Reading a minibinder's interface with an EVE domain

The target is an EVE domain-containing protein, and the binder is a 72-residue minibinder.

Target sequence: MTNYWLMITDQENWEIIKKHHVYATNTKKIFESLTKMDIVVMYLIPKQISGVYTISNLTSSKKVMFHNKKYNYYFELTPKLVPDKPKSIIKKDRFEFINKISIFKNTSHWGGVIMGKSILEITEEDYNLFKKKINNKY

Starting binder: MERFAPLYALEFLDDEGYEEALENAKLVSEVEEKNGDTVTQTLTFKFTDAKGVERKKRVIFINGEFSKIEEV

Structure prediction before any mutation:
């Protein structure tokens, strides 16, 4: 069974992710919740979708730093659908998502859902909506 | 409040319909005030709207949670 996730990043970390194809956490429980072949949507703060990846490996042996901080656990990522530049979610697009994306559907403030979070579980339907955004030119 | 508070404040500005802030907002000030057990963080941004008019907005967090946006 394939699980679907939203990984949250900023521009600085996104540059590192693009180069090394890894995402990091120090939370063992999070590391144990994801598995190979899971699908990841990369959310770039603020209001951008930067790509879709699959998890190709889980490891604790990487030395990649994020914000000059070392991490204990790494997800190796394989690009699945990565546009040349991140796609902005604009006001018009939000009607497509506001009542449909499972983690956002009961709030007008996406900032409140993602603030302080690194990885959130999403549904296959959520993934399909994000994939549609990446494939469309708005 | 984490080091990335301005980026999250931009999320909330867009949530409230000020999408031009994502394109050109600049942080003017960041003030933290503690009154008893209450910590209030106020981030003031300026940005230019679609008509070329400069706007100033305060994004206010109380005890690490979003509270409101107000006009300066």
């Amino acid at each position: 069974m394939t699980n679907y996730w939203l990984m949250i990043t900023d521009q600085e970390n996104w540059e590192i992710i693009k180069k090394h194809h890894v995402y990091a956490t120090n939370t063992k429980k999070i590391f144990e919740s994801l598995t190979k072949m899971d699908i990841v949507v990369m959310y770039l703060i603020p209001k951008q979708i930067s790509g879709v990846y699959t998890i190709s490996n889980l490891t604790s042996s990487k030395k990649v730093m994020f914000h000059n901080k070392k991490y204990n656990y790494y997800f190796e990522l394989t690009p699945k659908l990565v546009p040349d530049k991140p796609k902005s979610i604009i006001k018009k697009d939000r009607f497509e998502f506001i009542n449909k994306i499972s983690i956002f559907k009961n709030t007008s403030h996406w900032g409140g859902v993602i603030m302080g979070k690194s990885i959130l579980e999403i549904t296959e339907e959520d993934y399909n909506l994000f994939k549609k955004k990446i494939n469309n030119k708005y | 409040m984490e080091r990335f508070a301005p980026l999250y404040a931009l999320e909330f500005l867009d949530d409230e319909g000020y999408e031009e802030a994502l394109e050109n907002a600049k942080l003017v000030s960041e003030v933290e005030e503690k009154n008893g057990d209450t910590v209030t963080q106020t981030l003031t941004f300026k940005f230019t709207d679609a008509k070329g008019v400069e706007r100033k907005k305060r994004v206010i967090f109380i005890n690490g949670e979003f509270s409101k946006i107000e006009e300066v």

The binder's first helix lies across a site built largely from target loops, one carrying I45, P46 and K47, and another stretch running from H109 to M115. All structures and binding effects here are model predictions, and experiments might show otherwise. Each design makes one substitution in the parent sequence, meaning the best binder so far.

Q: Binder F4, in the first helix, rests against target H67. Does F4A lose predicted affinity?

A: No, predicted affinity is about the same, and the parent sequence stays. Alanine makes no steady contact, while binder E19 gains a salt bridge to target K91. The ring seems dispensable in this setting.

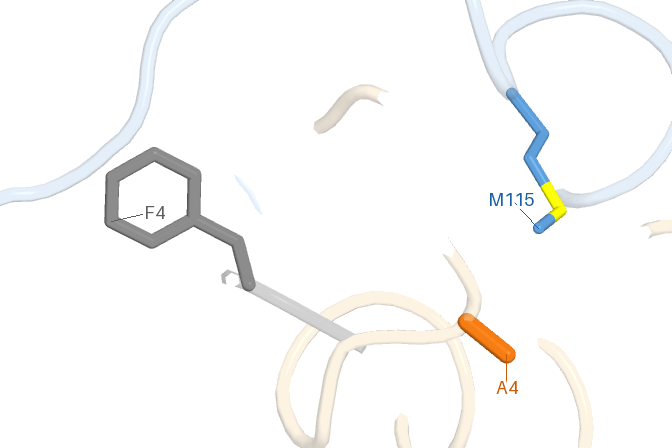
F4A near target M115, with the old side chain gray, the new one orange and target residues blue. Each close-up shows one of several predicted models, with close polar atoms joined by dashes; the text follows the consensus of the predictions, so the two can differ.

Q: Binder F66, on the fourth strand, packs against target H109. How does F66M compare with the parent sequence?

A: It is predicted to bind worse and is set aside. The model cannot place it reliably. A flat ring may suit the histidine better than flexible methionine does.

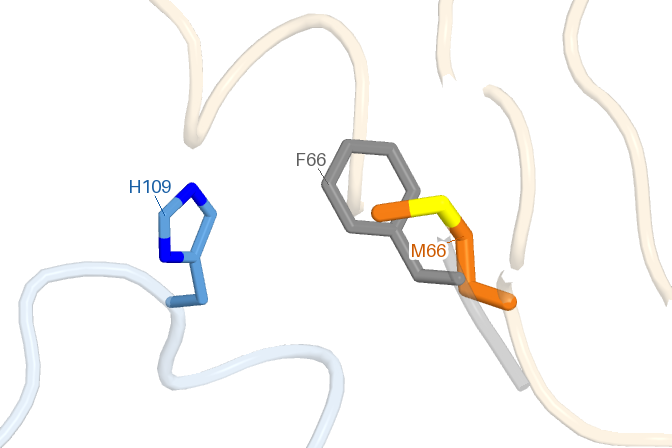
F66M beside target H109.

Q: Binder D15, in the first helix, forms a salt bridge with target K47, touches H109 and W110, and hydrogen bonds to the backbone of W110 and G111. Would a colleague be right to expect weaker binding from D15V?

A: Yes, predicted binding is weaker, with no dependable pose, and we keep aspartate. Valine can neither pair with lysine nor accept backbone hydrogen bonds, which probably explains the loss.

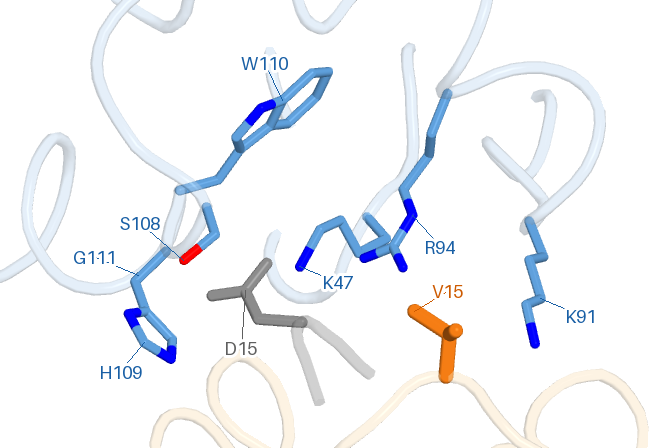
D15V overlaid on the parent pose, near target K47, W110 and G111.

Q: Consider the same aspartate, between target K47 and the W110 and G111 backbone. Does predicted binding go down with D15R?

A: Yes, steeply, so it is dropped. No convincing complex emerges. Arginine likely brings a long, positive side chain to a place that favors a short, negative one.

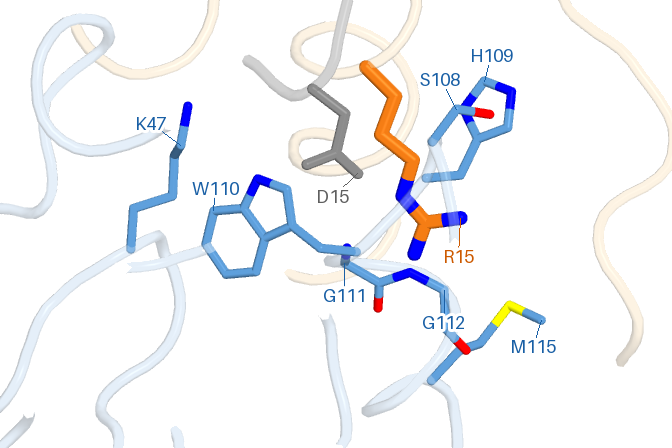
D15R among target K47, H109, W110 and G111.

Q: Binder E2, in the opening loop, has no steady target contact. Does E2G lose predicted affinity?

A: No, it gains, and E2G becomes the parent sequence. Glycine makes no steady contact either, but neighboring R3 now forms a salt bridge with target E12 and packs and hydrogen bonds with H67. Binder E11 loses a backbone hydrogen bond to target K47. Added flexibility, or removal of a competing negative charge, may free R3 to reach the target.

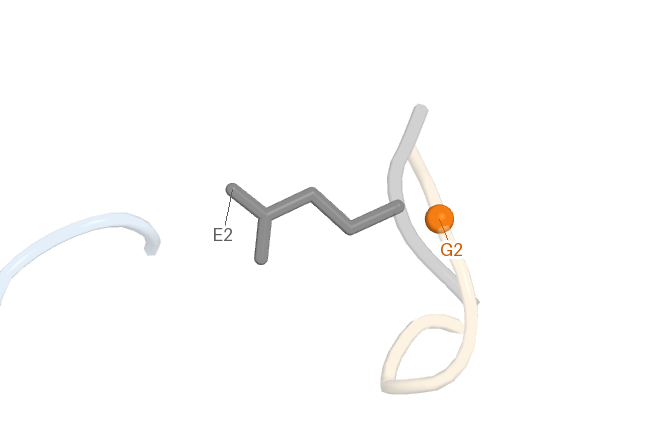
E2G, with no target residue close enough to draw.

Q: Binder M1, at the chain's tip, only grazes target M115. How does M1H compare?

A: It is predicted to bind far worse, and methionine stays. Histidine has no lasting target contact, but losing so faint a touch does not explain so large a drop.

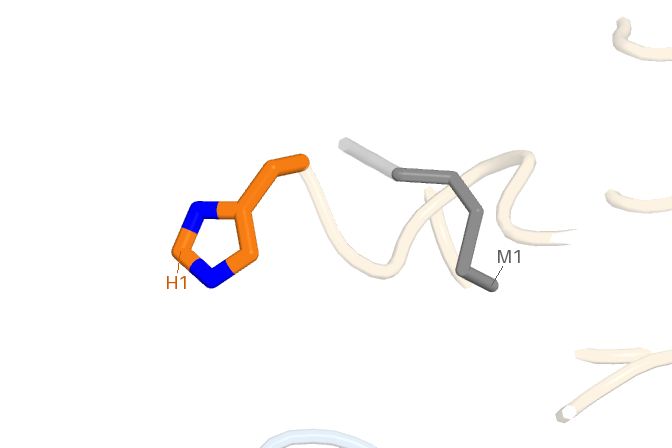
M1H, with no target residue within drawing range.

Q: Binder F12, in the first helix, lies over target H109, G111, G112 and M115. Is a colleague right that F12L should bind more poorly?

A: No, predicted binding is comparable, and the parent sequence is unchanged. Leucine still covers target H109 and G111, though not G112 or M115, and binder F4 picks up target I45. A smaller hydrophobic side chain apparently suffices here.

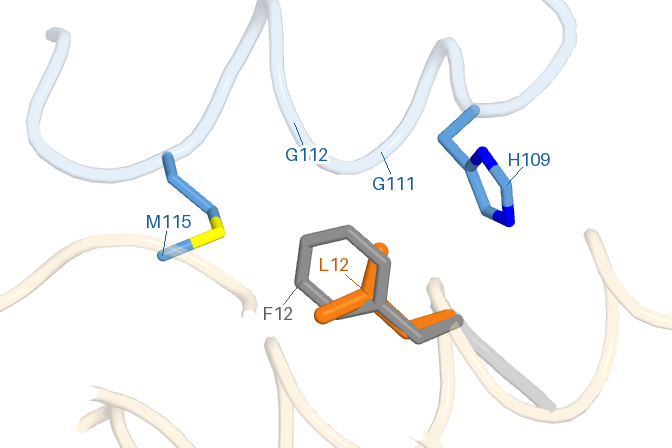
F12L against target H109, G111, G112 and M115.

Q: Binder Y8, in the first helix, packs against target I45, I114 and M115 and hydrogen bonds to the G116 backbone. Does predicted binding fall with Y8K?

A: Yes, sharply, and we keep tyrosine. The variant has no trustworthy pose. Lysine probably covers this greasy patch poorly, and it brings a positive charge near target K117.

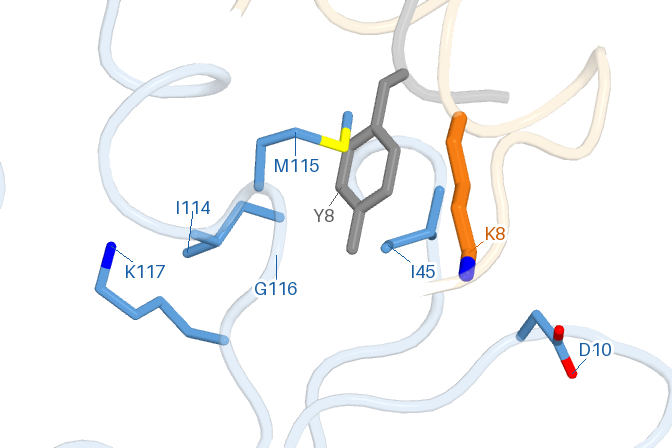
Y8K near target I45, I114, M115 and G116.

Q: Binder E11, in the first helix, hydrogen bonds to target Y43 and the K47 backbone, pairs with the K47 charge, and packs against these residues, P46 and I114. Does E11R lose predicted affinity?

A: Yes, a great deal, so it is discarded. The model finds no reliable placement. Reversing the charge likely repels target K47 and removes the hydrogen bond acceptor this niche uses.

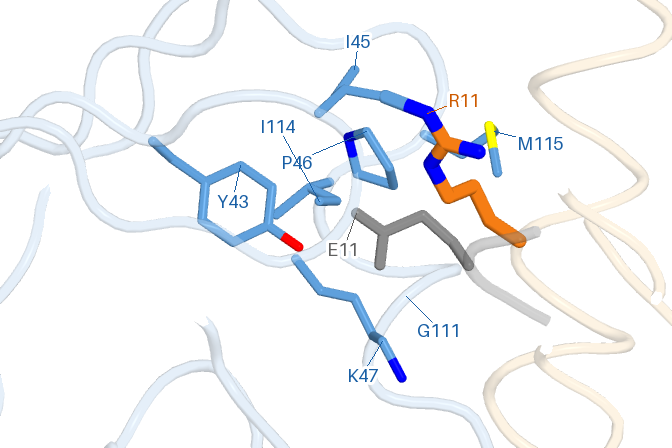
E11R among target Y43, P46, K47 and I114.

Q: Binder E19, in the second helix, touches target I90. How does E19R compare?

A: Its predicted binding is far worse, with no settled pose, and glutamate remains. The I90 contact alone says little about why. Target K91 and K92 follow directly, so an added positive charge may be unwelcome.

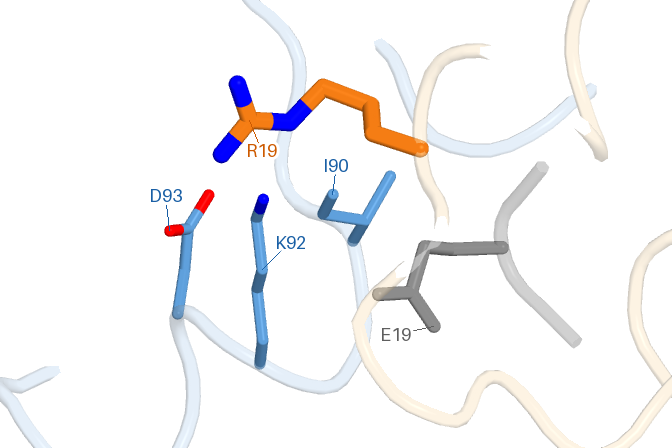
E19R overlaid on the parent pose, near target I90, K92 and D93.

Q: Binder E16, ending the first helix, hydrogen bonds to target H109. A colleague expects E16D to bind more poorly. Do the predictions agree?

A: Yes, it is predicted to be much poorer and is not kept. Aspartate instead forms a salt bridge with target K91, and the pose shifts. Binder E11 gains target I45 and binder L13 a backbone hydrogen bond to K47, but binder R3 loses target H67 and binder F4 loses target D10. The shorter side chain may fail to reach H109, favoring a less suitable arrangement.

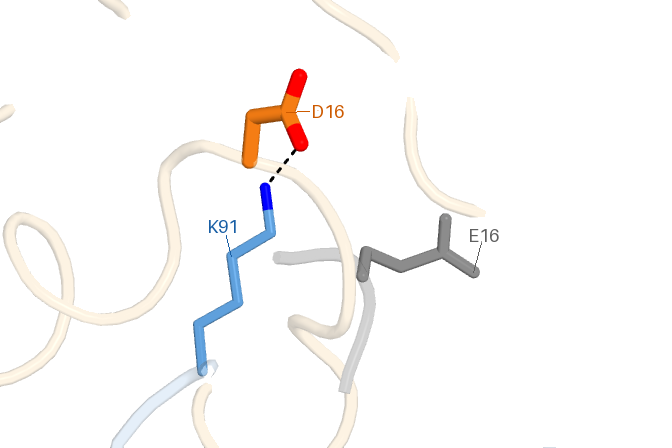
E16D beside target K91, with the old binder overlaid on the new pose.

Q: In this parent sequence, binder D15 pairs with target K47 and R94, bonds through its backbone to K91, and still meets H109, W110 and G111. Does predicted binding go down with D15Q?

A: Yes, by a wide margin, and it is dropped without a dependable pose. Glutamine can hydrogen bond but is longer and neutral. Together with valine and arginine, it suggests that aspartate's charge, short reach or both matter.

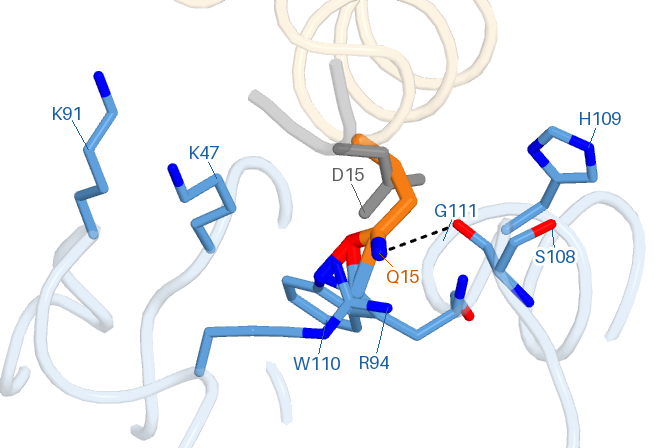
D15Q near target K47, R94, W110 and G111.

Q: Return to binder F12, covering target H109, G111, G112 and M115. Does F12P lose predicted affinity?

A: Yes, heavily, so phenylalanine stays. The complex cannot be modelled with confidence. Since leucine is tolerated, the likely trouble is proline distorting the helix and covering too little surface.

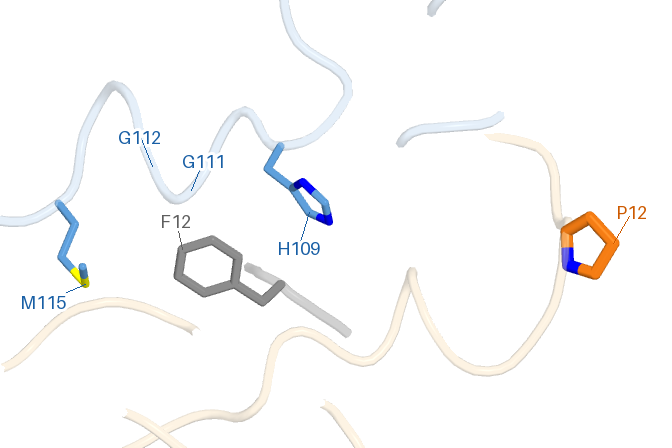
F12P overlaid on the parent pose, by target H109, G111, G112 and M115.

Q: Binder D14, in the first helix, pairs with target K47, packs against K47, I90 and K91, and hydrogen bonds to the K91 backbone. How does D14A compare?

A: It is predicted to bind better, and E2G/D14A becomes the parent sequence. Alanine touches only target K47. Binder F4 gains target I45, binder E11 gains G111, and binder E19 bonds to the K91 backbone, while binder Y8 loses I114 and binder D15 loses W110. Perhaps alanine steadies the helix and eases crowding among acids, since E11 and D15 already pair with the lysine.

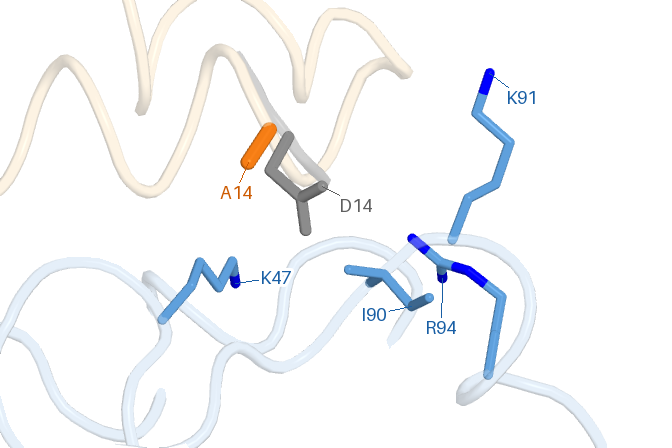
D14A near target K47, I90, K91 and R94.

Q: Binder G17, in the loop between the helices, hydrogen bonds through its backbone to target K91. Would a colleague be right to expect weaker binding from G17D?

A: Yes, predicted binding is far weaker, with no credible pose, and glycine is retained. Although an acid might seem to suit a nearby lysine, this turn may need a backbone shape that glycine adopts most easily.

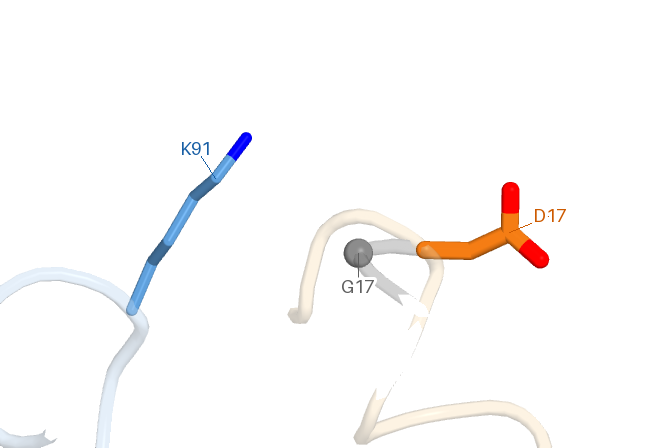
G17D beside target K91.

Q: Binder L22, in the second helix, packs against target P46 and K47. Does predicted binding drop with L22I?

A: Yes, it drops, and we keep leucine. Isoleucine touches the same residues, but binder F4 loses target I45 and binder E11 loses G111. Branching closer to the backbone may subtly change how the binder sits.

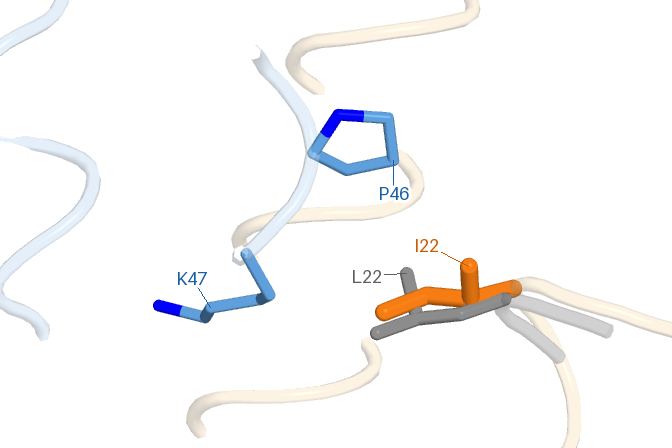
L22I against target P46 and K47.

Q: Binder F4 now packs against target D10 and I45. Does F4R lose predicted affinity?

A: No, it gains, making E2G/F4R/D14A the parent sequence. Arginine keeps both contacts, reaches target T9 and forms a salt bridge with D10. Its long stem probably stands in for the ring while its tip complements the acid.

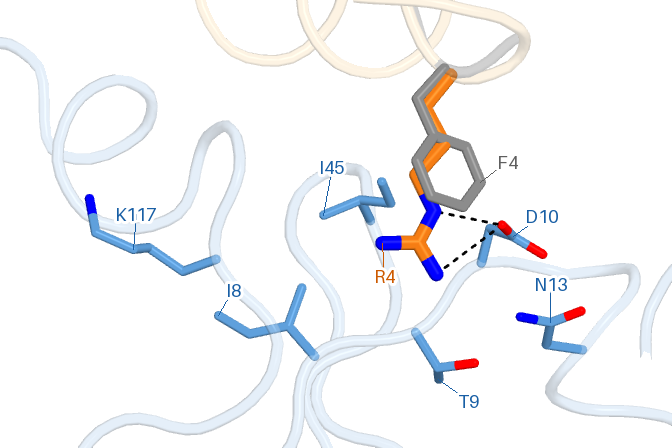
F4R near target T9, D10 and I45.

Q: Binder R4 lies against target T9, D10 and I45, pairing with D10. How does R4A compare?

A: It is predicted to bind far worse, so arginine stays. Alanine has no steady contact, binder R3 loses its salt bridges to target D10 and E12, and binder Y8 loses its bond to the G116 backbone. Alanine costs little against the starting phenylalanine, but here it removes an arginine that seems to anchor its neighbors too.

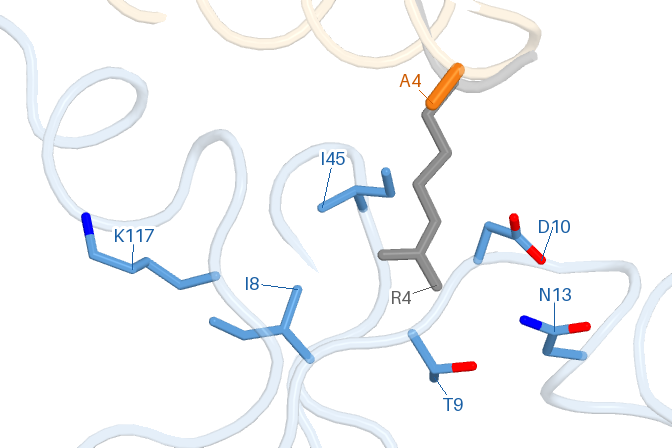
R4A near target T9, D10 and I45.

The best design overall is E2G/F4R/D14A, with a confidently modelled interface and far better predicted binding than the starting binder.

Final binder: MGRRAPLYALEFLADEGYEEALENAKLVSEVEEKNGDTVTQTLTFKFTDAKGVERKKRVIFINGEFSKIEEV

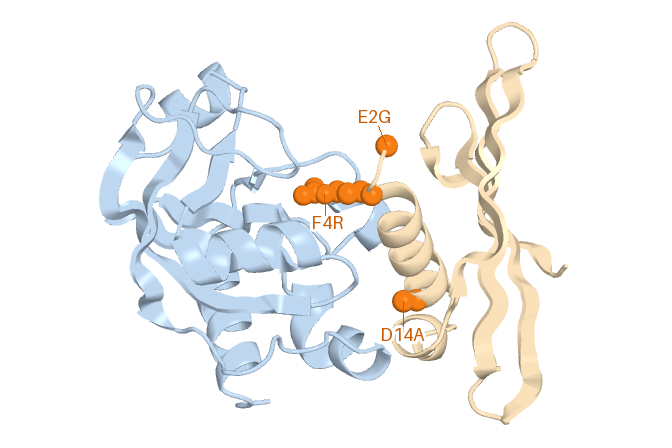
The whole final complex, target pale blue and binder pale orange, with side chains that differ from the start as orange spheres.

What, then, does this target want? The predictions favor a helix with charges matched to each part of the site. Binder R3 and R4 face the acidic target D10 and E12, while binder E11 and D15 pair with target K47 and hydrogen bond to the target backbone. Binder Y8 covers target I45 and M115, and phenylalanine or leucine at binder position 12 covers H109 and G111. Around this core, the predictions favor glutamate at binder positions 16 and 19, leucine at 22, phenylalanine at 66, glycine at 2 and 17, alanine at 14 and, for unclear reasons, methionine at 1.

They disfavor positive charge at binder positions 8, 11, 15 and 19, proline at 12, and trimming R4 to alanine. Even mild exchanges such as E16D, D15Q and L22I weaken predicted binding, so reach and shape deserve as much attention as charge.